# Fitting a helical minibinder to a DUF695 protein

How can a binder grip a surface that mixes exposed hydrophobic side chains with many glutamates? The former favor a close nonpolar fit, while the latter need polar partners if they are to give up their water. The target posing this problem is a DUF695 domain-containing protein from Capnocytophaga, possibly just one domain of it.

Target sequence: MCYILIISTDFPKDLALYNSENLFFEKMQNPSKINLKYPYCYEVATMAPNSCSCHLRVFEQSLAQDIGFCELQDWLEEKDNDENILNTQLLFKIIKNLVDEGFKVDSFLYWNGEEPIAQQKIEVNLNQTDETHFALFENTYFNYLGNTKDN

Starting binder, 84 residues: MSFEERYRALYDFKEFKLNQALAAIERVDQAPPEIRRLFGEKFALVIEASEELERSEGEEALEKLEAVVRALLELKRFRHSNGV

Here is the predicted structure of the unmutated complex.
């Protein structure tokens, strides 16, 4: 069993056009059971096609901060992995490009075999989020926003 | 964030993770005896930390809540590694 990241968007082309060596967007056939908001839904595979989302930066819990997203929590014994960071930064760049072009994107991460229920819902301000501090949270719905007061 | 907002958010997270662990009991009951024993040991640590949280007051309560969360995450890592 492993992590599953699902993403939805109103971008009309297949996100597989953004596939890379270690990151794959795989279109879902039956998305109606998913807590995602936009019409085109994908599972994100890491390291190989048809695999899980386990090679992403996932933290257990964090309180979103104004300093660009989140930081490691020593008291939670969280750890970083360079490959997970790189894959997550690539994912962030793709999401940011879509939102900057005016498309909507959201995501939800859960552990396969557990109920895909959102514990929290976060609006991610991409213009105020430092990609080096971006991470996904278990059982957390993200809605990605490109609008800032500075733009 | 205020102390109250941080405490409430962490408390809600703790409750969510506790409910996930409770939901896993049925799967644990069907696991090998060693897995059931280890689950019981780790769950007992969650209970102990929860009792300390219940007895805590004021500023100490956040520290005790963090201890409950840490115990739940240790239990979660055990469950995930063992497919329960």
């Amino acid at each position: 069993m492993c992590y599953i990241l699902i993403i939805s968007t109103d971008f009309p082309k297949d996100l597989a056009l953004y596939n890379s060596e270690n990151l794959f967007f795989e279109k879902m056939q039956n998305p109606s059971k998913i807590n995602l908001k936009y019409p085109y839904c994908y599972e994100v595979a890491t390291m190989a096609p048809n695999s899980c989302s386990c090679h992403l930066r996932v933290f257990e819990q964090s309180l979103a901060q104004d300093i660009g997203f989140c930081e490691l929590q020593d008291w939670l014994e969280e750890k970083d992995n360079d490959e997970n960071i790189l894959n997550t930064q690539l994912l962030f760049k793709i999401i940011k490009n879509l939102v900057d072009e005016g498309f909507k994107v959201d995501s939800f991460l859960y552990w396969n075999g557990e109920e895909p229920i959102a514990q929290q819902k976060i609006e991610v301000n991409l213009n105020q989020t430092d990609e080096t501090h971006f991470a996904l949270f278990e059982n957390t719905y993200f809605n990605y926003l490109g609008n800032t007061k500075d733009n | 964030m205020s102390f109250e907002e941080r405490y409430r958010a962490l408390y809600d997270f703790k409750e969510f993770k506790l409910n996930q662990a409770l939901a896993a009991i049925e799967r644990v009951d069907q696991a090998p005896p060693e897995i059931r024993r280890l689950f019981g040991e780790k769950f007992a640590l969650v209970i102990e930390a929860s009792e300390e949280l219940e007895r805590s007051e004021g500023e100490e309560a956040l520290e005790k809540l963090e201890a409950v969360v840490r115990a739940l995450l240790e239990l979660k890592r055990f469950r995930h590694s063992n497919g329960v």

All structures and binding outcomes here come from computer prediction, and none has been measured. Helices 1 and 3 of the binder face the target. Each round edits the reference, meaning the best design so far, and is compared with it.

## Round 1: E66F and V69F

What happens when helix 3 receives a pair of phenylalanines? Computed binding goes down sharply, and the edits are dropped. The binder's Glu66 and Val69 both rest against the target's Trp75, but the variant cannot be placed reliably. Aromatic rings can suit tryptophan, though this pair may be too bulky.

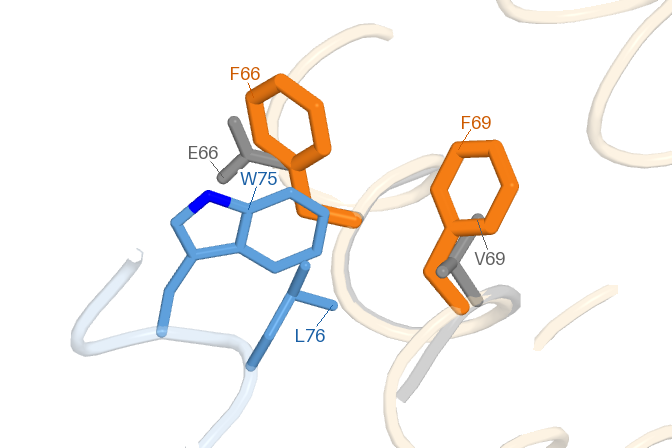
E66F and V69F are overlaid on the earlier pose near Trp75 and Leu76, with old side chains gray, new ones orange and target residues blue. These views use one predicted model apiece and draw its polar contacts as dashes; a bond that most other predictions lack is treated as absent in the text.

## Round 2: K17H and R27T

How does helix 1 fare with histidine and threonine here? The variant is a much poorer predicted binder, so the reference stays. Lys17 forms a salt bridge with the target's Glu138, while Arg27 only grazes its Gly113. Shorter, mostly neutral histidine might lose that bridge, but the new binding geometry is too uncertain to tell.

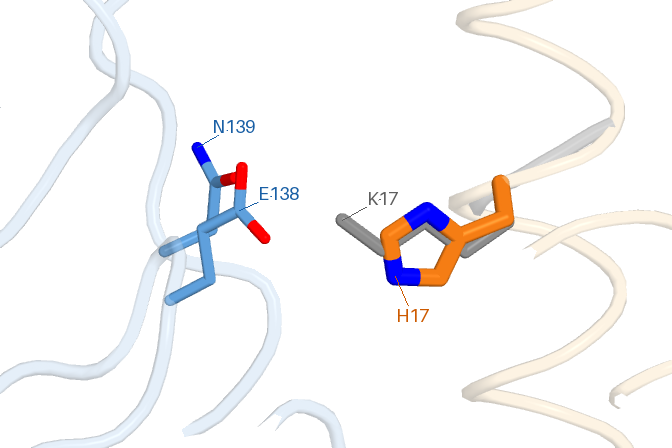
K17H is overlaid on the earlier pose beside the target's Glu138 and Asn139.

## Round 3: L73V and H80R

What do valine and arginine do in helix 3? The modelled interaction gets stronger, and this becomes the reference. Val73, like leucine, touches the target's Glu60 and Leu76. His80 lies against the target's Trp111 and hydrogen-bonds to its Glu114. Arg80 keeps the Trp111 contact, hydrogen-bonds to the target's Tyr3 and forms salt bridges with Glu114 and Glu138.

Arginine's reach and charge plausibly suit this acidic pocket, although neither edit is tested alone. The binder's Glu74 also loses an unfavorable approach to the target's Glu77.

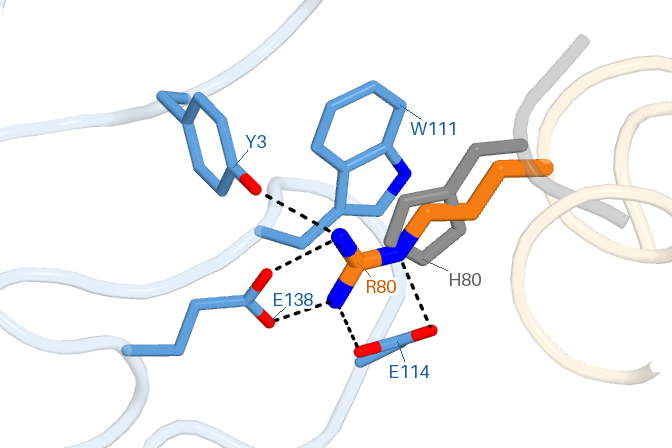
H80R is shown with the target's Tyr3, Trp111, Glu114 and Glu138.

## Round 4: Q20E and E66Q

Does it matter if an amide and an acid trade places between helices 1 and 3? The swap is expected to hurt badly and is discarded. In the reference, Gln20 hydrogen-bonds to the target's Asn139, and Glu66 touches its Trp75. The variant has no dependable placement, perhaps because Glu20 brings negative charge to an already acidic region.

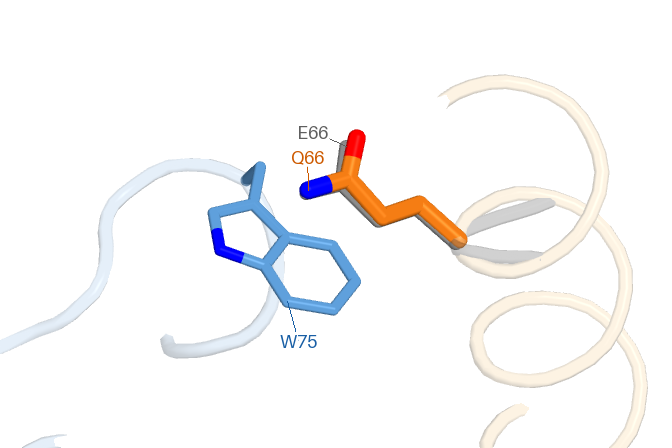
E66Q is overlaid on the earlier pose next to the target's Trp75.

## Round 5: F16W and Q20A

What follows from a larger ring and a smaller neighbor in helix 1? Computed binding falls steeply, leaving the reference unchanged. Phe16 nestles against the target's Ile117, Gln119 and Asn139, and Gln20 hydrogen-bonds to that asparagine. Tryptophan may not fit, and alanine's side chain cannot hydrogen-bond, but the variant's position is too uncertain to confirm either explanation.

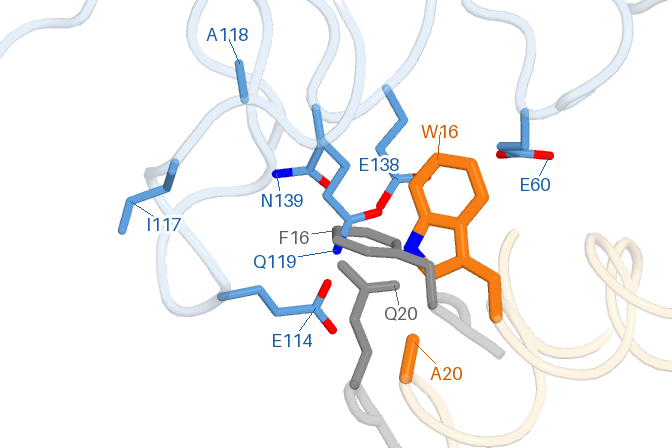
F16W and Q20A appear with target residues including Glu114, Ile117, Gln119 and Asn139.

## Round 6: F13L and E54A

How do leucine in helix 1 and alanine in helix 2 compare? They give a better predicted binder and are carried forward. Phe13 contacts the target's Glu60 and Gln61, whereas Leu13 contacts Gln61 and Gln119. Position 54 has no lasting target contact either way. Leucine may fit better, or alanine may stabilize its helix. The gain comes even though the binder's Lys17 loses its bridge to the target's Glu138.

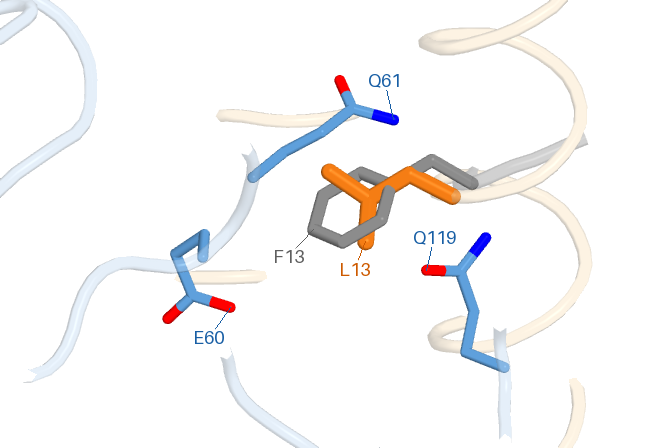
F13L is shown among the target's Glu60, Gln61 and Gln119.

## Round 7: A9L and L13R

What comes of adding bulk and charge to helix 1? The modelled interaction gets much weaker, and neither edit is kept. Leu9 rests on the target's Leu63, which alanine only brushes. Arg13 trades leucine's contacts with the target's Gln61 and Gln119 for a hydrogen bond to Ser62. The binder shifts, pulling its Val73 from the target's Glu60 and its Arg77 from Leu76 and Glu78. The local gains seem to cost helix 3 its fit.

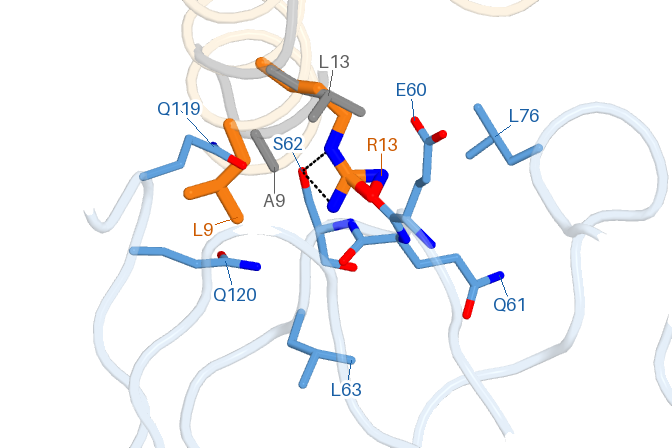
L13R and A9L are drawn near the target's Gln61, Ser62, Leu63 and Gln119.

## Round 8: K76R and R77N

What if adjacent basic residues in helix 3 become arginine and asparagine? Computed binding goes down, so the reference stands. Arg76 preserves lysine's salt bridges with the target's Glu60 and Glu138. Short, neutral Asn77, however, loses arginine's bridge to the target's Glu78 and its hydrogen bond to the Leu76 backbone, making it the likelier cause. The binder's Val73 also leaves Glu60.

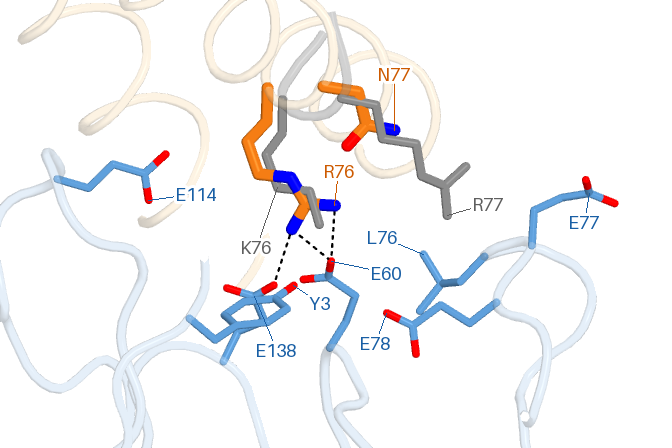
K76R and R77N are shown with the target's Glu60, Leu76, Glu78 and Glu138.

## Round 9: R6S and R70A

Can small residues replace arginines in helices 1 and 3? The result is a far poorer predicted binder and is set aside. Arg6 has no consistent target contact, but Arg70 lies along the target's Trp75. Alanine would cover less of that ring, which may be why no reliable complex emerges.

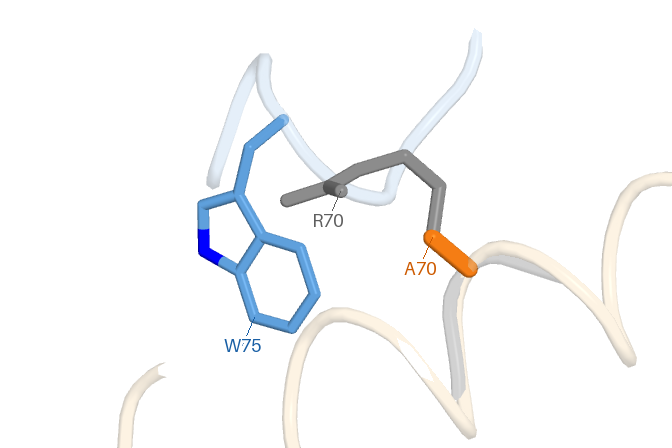
R70A is overlaid on the earlier pose beside the target's Trp75.

## Round 10: R6K and R27M

What about lysine and methionine for arginines in helix 1? These edits are expected to hurt greatly and are not retained. The variant's placement is uncertain, although Arg6 has no stable partner and Arg27 only skims the target's Gly113. The contacts do not explain this result.

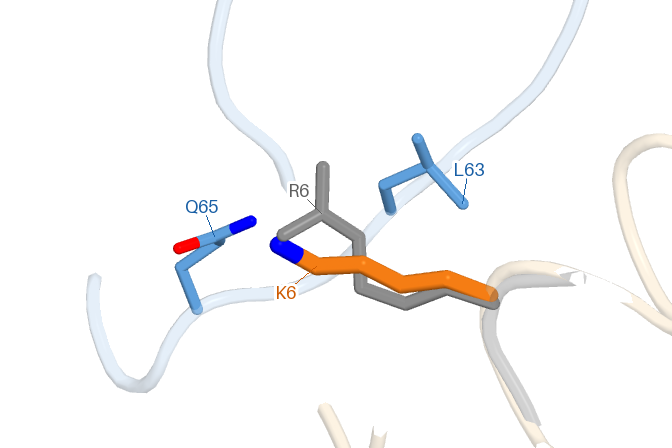
R6K is overlaid on the earlier pose near the target's Leu63 and Gln65.

## Round 11: M1F and D12S

What changes with phenylalanine in the N-terminal loop and serine in helix 1? Computed binding drops a long way, and the reference holds. Met1 touches the target's Leu63 and Asp12 grazes its Gln119, but neither replacement keeps a contact. As the binder moves, its Phe16 leaves the target's Ile117 and Asn139 for Glu60, and its Gln20 switches from Glu114 to Glu138. The new arrangement apparently fits less well.

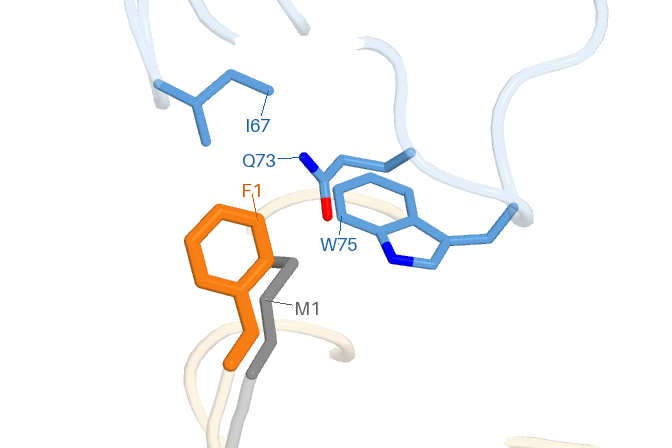
M1F is shown near the target's Ile67, Gln73 and Trp75, with the old binder overlaid on the new pose.

## Round 12: F16T and R70F

How does moving a phenylalanine from helix 1 to helix 3 turn out? The modelled interaction weakens greatly, so the edits are dropped. No trustworthy arrangement is found. Threonine probably cannot span the target's Ile117, Gln119 and Asn139 as Phe16 does, and a rigid ring may not follow its Trp75 as Arg70 does.

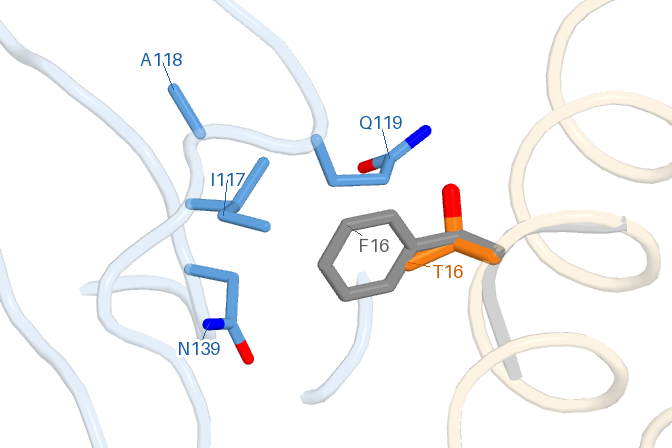
F16T is overlaid on the earlier pose by the target's Ile117, Gln119 and Asn139.

## Round 13: L10M and K76M

What does a methionine in each interface helix do? It makes a much poorer predicted binder, which is discarded. Leu10 touches the target's Trp75, while Met10 meets Leu63 instead. Neutral Met76 forfeits lysine's bridges to the target's Glu60 and Glu138 and only brushes Glu114. The binder shifts, and its Glu66 and Arg77 lose contacts. Lys17 regains its bridge to Glu138, which seems insufficient compensation.

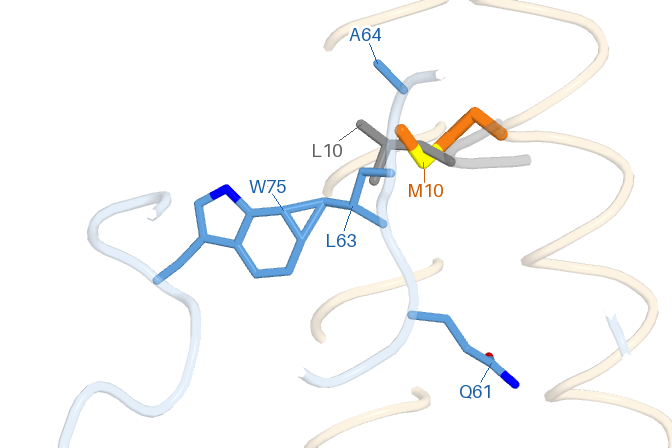
L10M is shown with the target's Gln61, Leu63, Ala64 and Trp75.

## Round 14: E66R and R80Y

How does helix 3 respond to arginine and tyrosine here? The pair is expected to hurt severely, and the reference remains. Glu66 contacts the target's Trp75, and Arg80 engages its Tyr3, Trp111, Glu114 and Glu138. The variant cannot be positioned with certainty. Tyrosine's inability to form salt bridges is a plausible cause, though Arg66 may contribute.

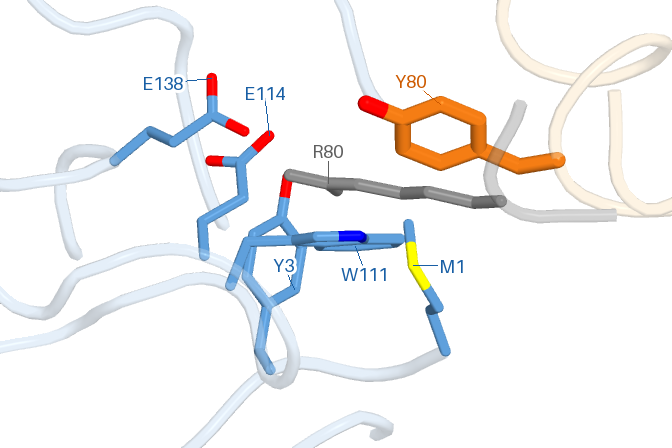
R80Y is drawn among the target's Tyr3, Trp111, Glu114 and Glu138.

## Round 15: K42L and E66K

What results from leucine in helix 2 and lysine in helix 3? Computed binding goes up, making this the reference. Position 42 has no lasting target contact before or after, and Lys66 touches the target's Trp75 as glutamate does. The binder's Arg70 gains a bridge to the target's Glu77, and its Val73 meets Leu76. In exchange, its Arg77 leaves the target's Glu78, and its Glu74 nears Glu77 again.

Reversing the charge may suit this acidic target. However, phenylalanine, glutamine and arginine at 66 all belong to poorer predicted binders, each with a different companion edit, so this position's own effect remains unclear.

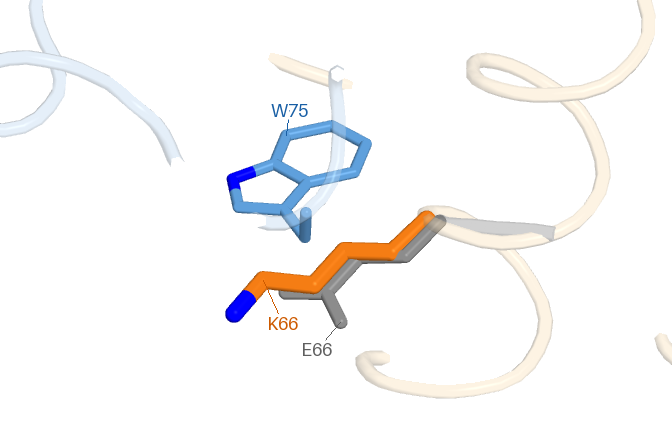
E66K is shown beside the target's Trp75.

## Round 16: A9S and R70K

What is the effect of conservative swaps in helices 1 and 3? The modelled interaction becomes far weaker, and they are not adopted. Lys70 still touches the target's Trp75 but lacks arginine's bridge to Glu77. Ser9 loses alanine's faint contacts with the target's Gln61 and Leu63, and the binder shifts, taking its Leu13 off Gln61. Charge alone may not substitute for arginine's shape.

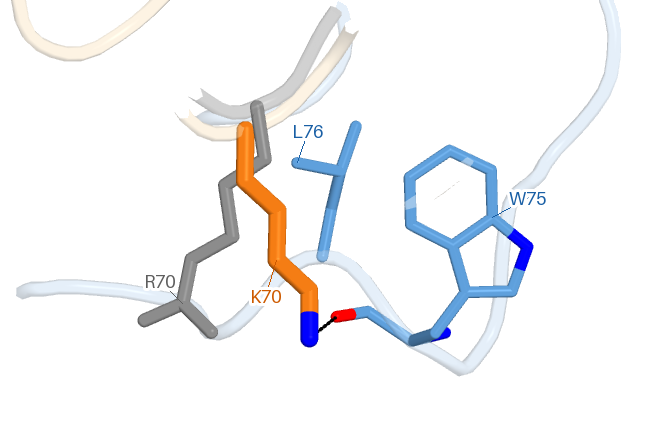
R70K is shown near the target's Trp75 and Leu76, with the old binder overlaid on the new pose.

## What this target wants from a binder

The best design comes from round 15 and carries F13L, K42L, E54A, E66K, L73V and H80R. It is a far better predicted binder than the start, with a confidently modelled interface.

Final binder: MSFEERYRALYDLKEFKLNQALAAIERVDQAPPEIRRLFGELFALVIEASEELARSEGEEALEKLKAVVRALVELKRFRRSNGV

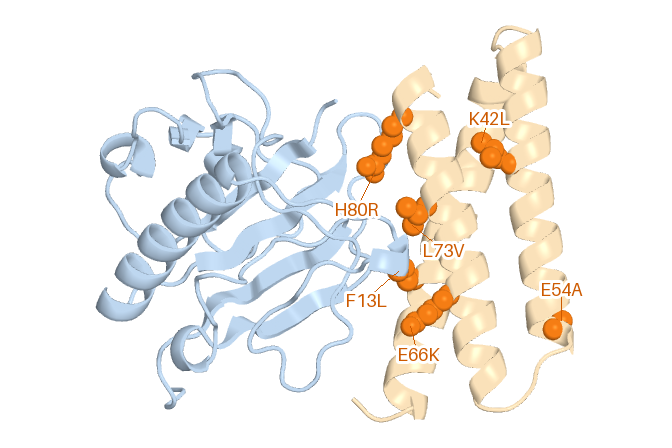
The whole final complex shows the target in pale blue and the binder in pale orange, with side chains changed from the start as orange spheres.

The predictions favor surrounding the target's Trp75 with Leu10, Val69 and the long side chains of Lys66 and Arg70. Elsewhere they favor nonpolar residues: Met1 by the target's Leu63, Leu13 by Gln61 and Gln119, Phe16 by Ile117, and Val73 by Leu76.

They also favor long, positive side chains facing the target's glutamates. Lys17 and Lys76 reach Glu60, Lys76 and Arg80 reach Glu138, Arg79 and Arg80 reach Glu114, and Arg70 reaches Glu77. The binder's Gln20 and Arg77 supply hydrogen bonds to the target's Glu114 and Leu76 backbone, respectively.

The predictions argue against neutral residues at binder positions 76, 77 and 80, replacing Phe16, Gln20 or Arg70, and crowding Trp75 with rings. Because every edit comes paired, these are leads about individual positions rather than isolated effects.